The target is an eRF1 domain-containing protein from a Hadesarchaea archaeon, possibly a single domain of it: MEELVAGRGLATYGEREIRHSLELGAVELLLISEGIRKNRVTAKCQACGHELRETIEDVEKFKKQLPARECPSCGETRLSLVESKDVVQELLELADQFGAGAEFISTETEEGKQLLLAFKGLAALLRFRPAA

The starting design is a 70-residue minibinder: NFYWVKHNGEWIEFEADSPEEAKEAYLRFVRENGLEPSPEALMSLALLALIYRILAAARNNPKAFRRRRQ

The two are predicted to dock like this:
Amino acid sequence: MEELVAGRGLATYGEREIRHSLELGAVELLLISEGIRKNRVTAKCQACGHELRETIEDVEKFKKQLPARECPSCGETRLSLVESKDVVQELLELADQFGAGAEFISTETEEGKQLLLAFKGLAALLRFRPAA
Amino acid sequence: NFYWVKHNGEWIEFEADSPEEAKEAYLRFVRENGLEPSPEALMSLALLALIYRILAAARNNPKAFRRRRQ
């Protein structure tokens, strides 16, 4: 119950703004849709060393497409996956580190669907404004 | 209670008892000053109202929402 009551009417959305707010200790409660799939991947060209970074939903699909994909720097088809990070897991780790609560929101309700569709599945109640 | 609304990149504070009352105060503010409501402000108010509805619904129907406690 106590975690259901916000002390102030202040909220934000968007991964970048939420990450910033988490790192400042400004987040009281992080809301995460159960329907969000978000992975940050890094591929590296074996021919020229160029790194390609993308945020995607499906790592396995990305991996399957990678052998035919041309390096944007040199044109060779030598890209290989070198890193994959679950964005939701990263945000949960930041929330734990900086003392924010976290709640997963089902997509079975109209409200849960709206969080996913209108706010891309991420929102936060804030303790204070993270920037003036 | 105080609600913060982001209007064209700036945070504005409104005293209100709910997100719905804050929306009314914001719309009155823009009307009285001859302004147009900003998309940012409307989104901020929609987000606040949505968050409060999510939290209220979780209280009344916990199986519709999954929560993580530490």

The binder's second helix lies across a largely nonpolar target surface that includes A11, Y13, L31, I105, L115, F119 and L125. Its first strand pairs with the target loop at G9, and its tail runs along the target strand at E103 and F104. All structures and binding effects here, however plausible, are computed predictions and not measurements.

Each step makes swaps in the binder and is compared with the reference, the best design so far.

## Step 1

What does I51V+A64I do to the starting design?

Result: It outperforms the start in silico and becomes the reference. In the second helix, V51 trades target L125 for L31. In the tail, where alanine only grazed the target, I64 rests against target T109 and forms a backbone hydrogen bond with S106. Binder R59 also gains a salt bridge to target E2. A better anchored tail may help, but neither swap is tested alone.

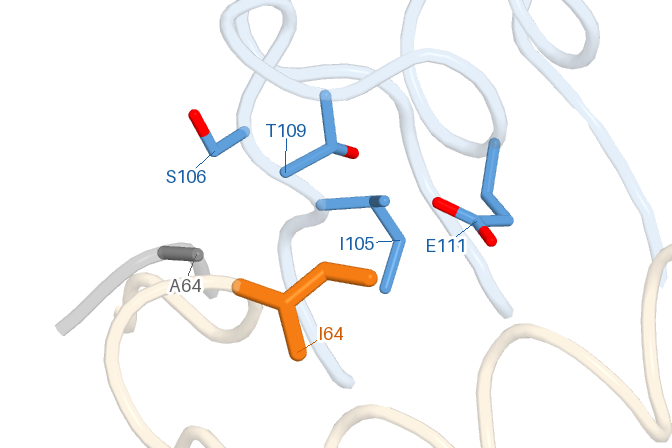
A64I near target S106 and T109, with the old side chain gray, the new one orange and target residues blue. Dashes in these pictures mark polar contacts in a single prediction; the text counts only contacts that most of the models share.

## Step 2

How does F2L+L50M compare?

Result: Predicted binding is weaker. Position 2, in the first strand, has little contact either way. In the second helix, M50 keeps target Q114, L115 and F119 but loses E111, and binder R59 loses its salt bridge. Flexible methionine may fit less snugly, though F2L could also contribute.

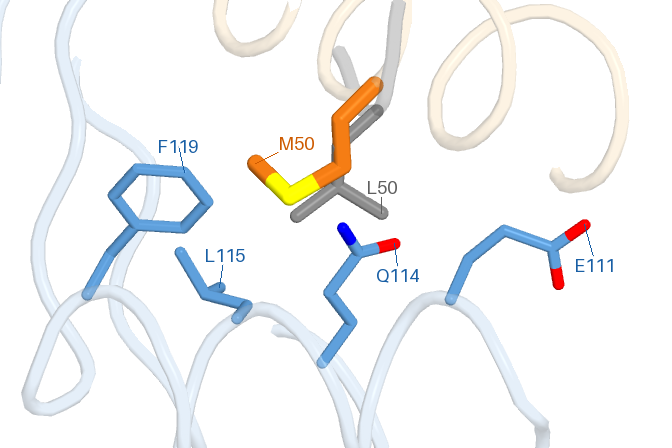
L50M with target E111, Q114, L115 and F119.

## Step 3

Does the shift in branching in L55I matter?

Result: It is predicted to be harmful. Leucine at this helix position touches target V5, whereas isoleucine merely brushes L125, and binder R59 loses target E2. Branching close to the backbone probably shortens the useful reach.

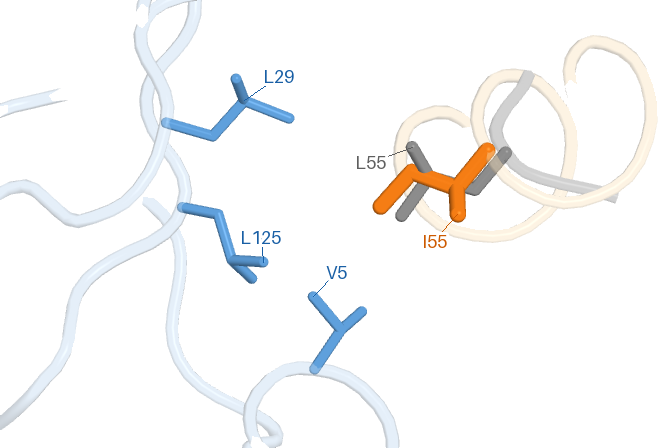
L55I with target V5, L29 and L125.

## Step 4

What follows from the larger side chains of L50W+V51L?

Result: The rank is about the same, so the reference stays. W50 retains target Q114, L115 and F119, reaches L31 and hydrogen-bonds to the E111 backbone. L51 only skims target A11 and L31. There seems to be room for a large ring at 50, although a gain and a loss could be cancelling.

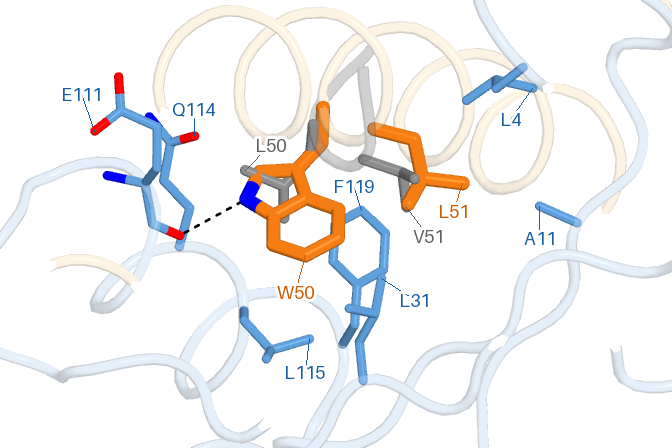
L50W+V51L with target A11, L31, E111, Q114, L115 and F119.

## Step 5

How do the neighbouring helix swaps I54L+L55F fare?

Result: The pair ranks higher and is carried forward. L54 keeps target E111 but lets go of I105, while F55 exchanges target V5 for E2 and L125. The ring plausibly covers nonpolar surface that the smaller side chains miss, though the two swaps cannot be separated here.

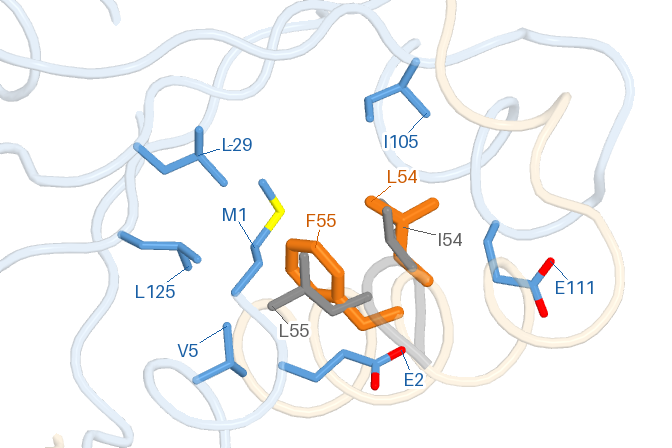
I54L+L55F with target E2, V5, I105, E111 and L125.

## Step 6

What is the effect of Y3N+A57R?

Result: The design is far less likely to bind, by the model. R57, in the second helix, gains target T109 and a salt bridge to E111, but N3 in the first strand loses most of tyrosine's contact with target G9. Losing the ring may loosen that strand, or arginine may fit poorly despite its charge pairing.

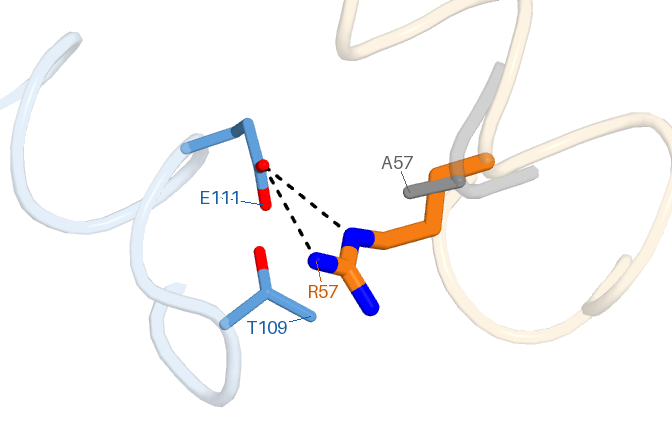
A57R with target T109 and E111.

## Step 7

What about N1W, at the tip of the first strand?

Result: It underperforms in silico. Asparagine has no lasting partner, while tryptophan lies against target A6, G7 and R8 and hydrogen-bonds to the A6 backbone. These added contacts do not explain the decline.

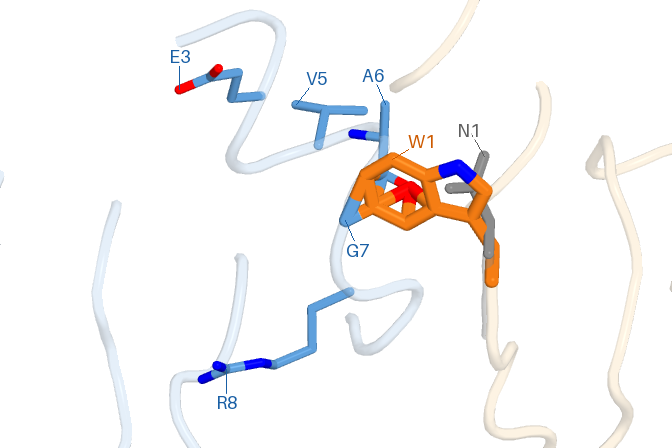
N1W with target A6, G7 and R8.

## Step 8

How does the second helix respond to L47G?

Result: Predicted binding is much weaker. L47 sits among target A11, T12, Y13, F119 and A123, and with glycine the binder can no longer be placed reliably. The swap probably empties a central hydrophobic pocket and may also destabilize the helix.

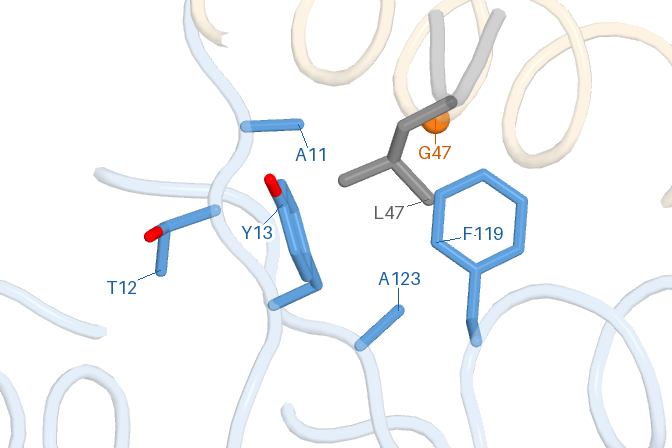
L47G with target A11, T12, Y13, F119 and A123.

## Step 9

Does F29W+R68L make a difference?

Result: It is predicted to be harmless but no better, and is not kept. Position 29, in the first helix, stays off the target. In the tail, L68 touches target F104 as arginine does, suggesting that this contact needs no charge.

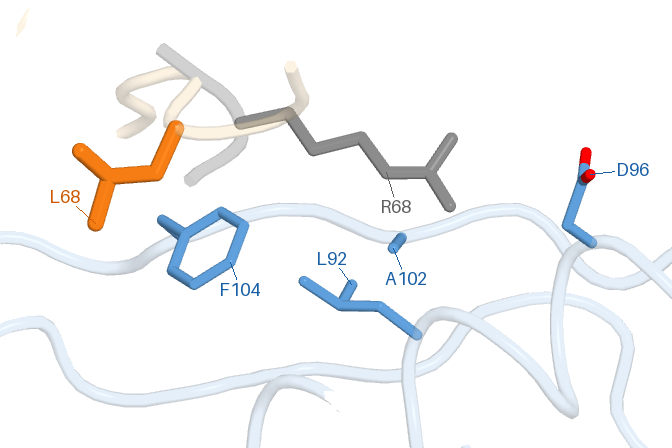
R68L with target F104 and nearby L92, D96 and A102.

## Step 10

Where does L54V+R66Q rank?

Result: It ranks lower. V54 still meets target E111. In the tail, Q66 preserves the backbone hydrogen bond to target F104 but gives up arginine's salt bridges to E34 and E108. Lost charge pairing is a likely cause, although the smaller valine may contribute.

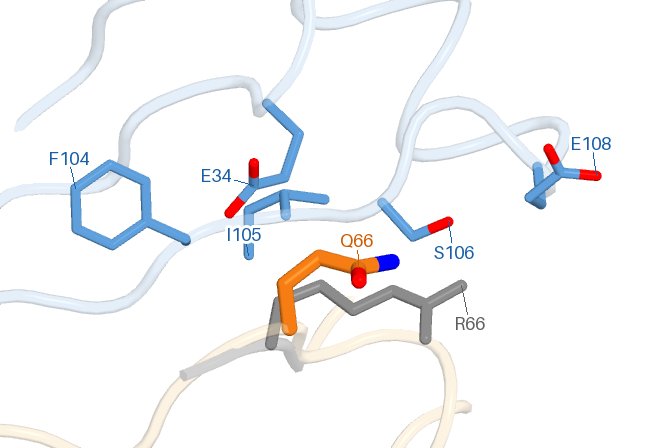
R66Q with target E34, F104, S106 and E108.

## Step 11

What happens with the polar swaps L50Q+Q70S?

Result: The design underperforms by a wide margin in silico. Q50 hydrogen-bonds to the target E111 backbone but loses L115 and F119. Binder K6 also loses its salt bridge to target E17, and binder R53 its hydrogen bond to Q114. Since position 70 has little contact to lose, the missing hydrophobic packing at 50 is the likelier cause.

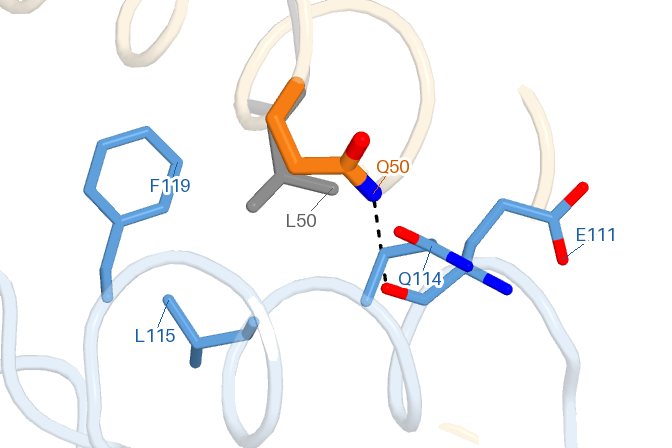
L50Q with target E111, Q114, L115 and F119.

## Step 12

Are arginine and lysine interchangeable in R59K?

Result: Predicted binding is essentially unchanged, and the reference stands. At this point either residue, late in the second helix, only brushes target E2, so little seems to depend on the choice.

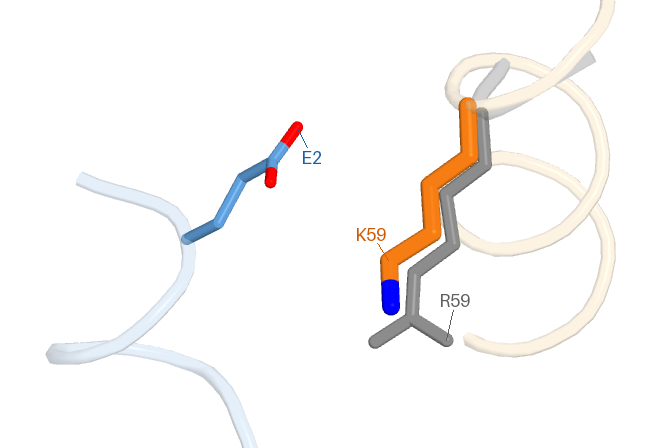
R59K with target E2.

## Step 13

How does L48Q+F65H perform?

Result: It ranks far lower. Q48, in the second helix, hydrogen-bonds to the target G9 backbone but loses L10. In the tail, H65 loses target I105, and neighbouring binder R66 loses its salt bridge to target E108. Both swaps make a hydrophobic contact polar, so either could be responsible.

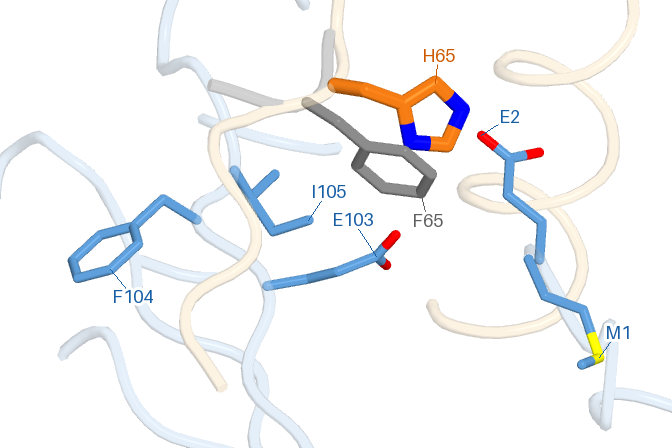
F65H with target E103, F104 and I105.

## Step 14

What does S44I do early in the second helix?

Result: It is predicted to be helpful and enters the reference. Serine hardly reaches target Y13, whereas isoleucine settles against it. With no other swap present, the gain belongs to this position, probably through added nonpolar contact with the tyrosine.

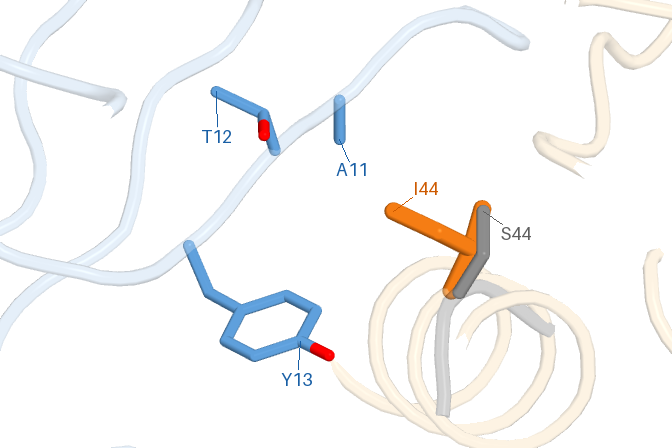
S44I with target A11, T12 and Y13.

## Step 15

How does K6R+L45A compare with the reference?

Result: The two are about level in silico, so neither swap is kept. R6, in the first strand, maintains lysine's salt bridge to target E17, suggesting that either positive side chain serves. Helix position 45 has no regular partner before or after.

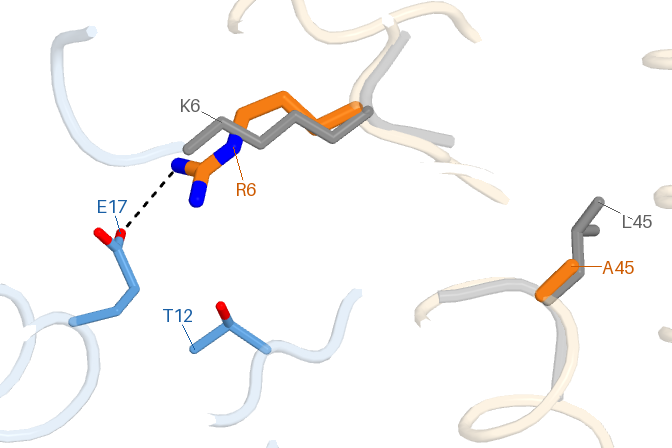
K6R+L45A with target T12 and E17.

## Step 16

What comes of adding the helix charges M43R+L50R?

Result: Binding is much less likely, by the model. R43 keeps target Y13 and F119 and adds a hydrogen bond to the A118 backbone. R50 touches target Q114 and A118 but leaves E111, L115 and F119. This echoes L50Q and suggests that the patch disfavors polar groups, though M43R may share the cost.

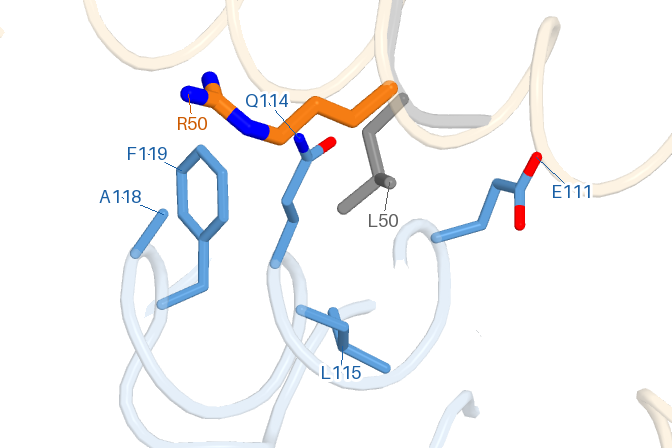
L50R with target E111, Q114, L115, A118 and F119.

## Step 17

What changes with K23F+L54I?

Result: The rank holds about steady, and the reference is retained. Position 23, in the first helix, remains clear of the target. I54 keeps target E111 and drops I105, which L54 touches in the current reference. Either isomer seems acceptable, hinting that F55 matters more in step 5.

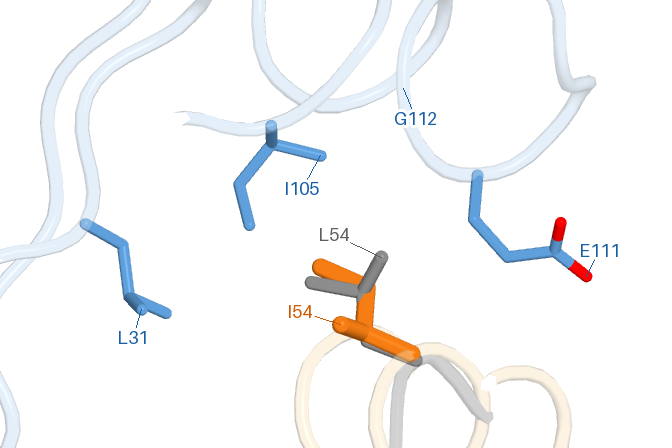
L54I with target L31, I105 and E111.

## Step 18

What is the outcome of F2P+A56Q?

Result: The pair is predicted to be neutral and is not adopted. Proline grazes target G9 much as phenylalanine does, and helix position 56 finds no lasting partner. Both positions appear peripheral.

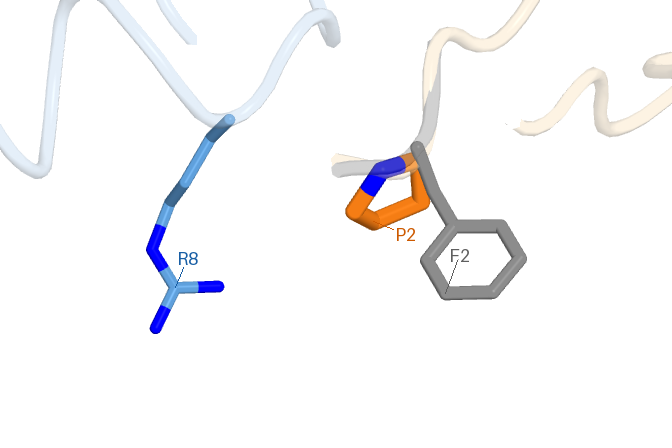
F2P with target R8.

## What the target wants

The best design, from step 14, carries S44I+I51V+I54L+L55F+A64I and ranks far higher than the start, with a confidently predicted interface: NFYWVKHNGEWIEFEADSPEEAKEAYLRFVRENGLEPSPEALMILALLALVYRLFAAARNNPKIFRRRRQ

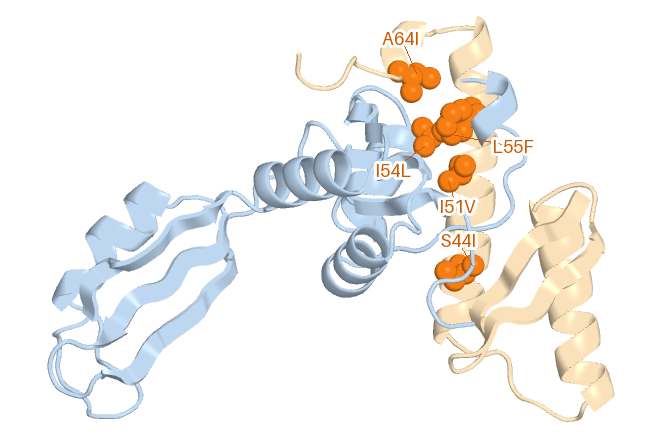
The final complex, with the target pale blue, the binder pale orange and side chains that differ from the start as orange spheres.

The predictions favor a hydrophobic face on the binder's second helix. L47 fills the site between target A11, Y13 and F119, and I44 adds contact with Y13. Position 50 suits leucine, or apparently tryptophan, against target L115 and F119. Position 54 accepts leucine or isoleucine, while V51 and the aromatic F55 cover target L125.

Around that face, the favored designs keep the binder's Y3, W4 and L48 at target G9, and a positive residue at 6 for target E17. The tail uses nonpolar I64 and F65 against target T109 and I105, arginine at 66 for target E34, and backbone hydrogen bonds to target F104 and S106.

The predictions argue against glycine at binder position 47, isoleucine at 55 and tryptophan at 1. They also disfavor polar replacements at 3, 48, 50 and 65, though that evidence comes from paired swaps. In these models, a new hydrogen bond or salt bridge does not make up for lost hydrophobic packing.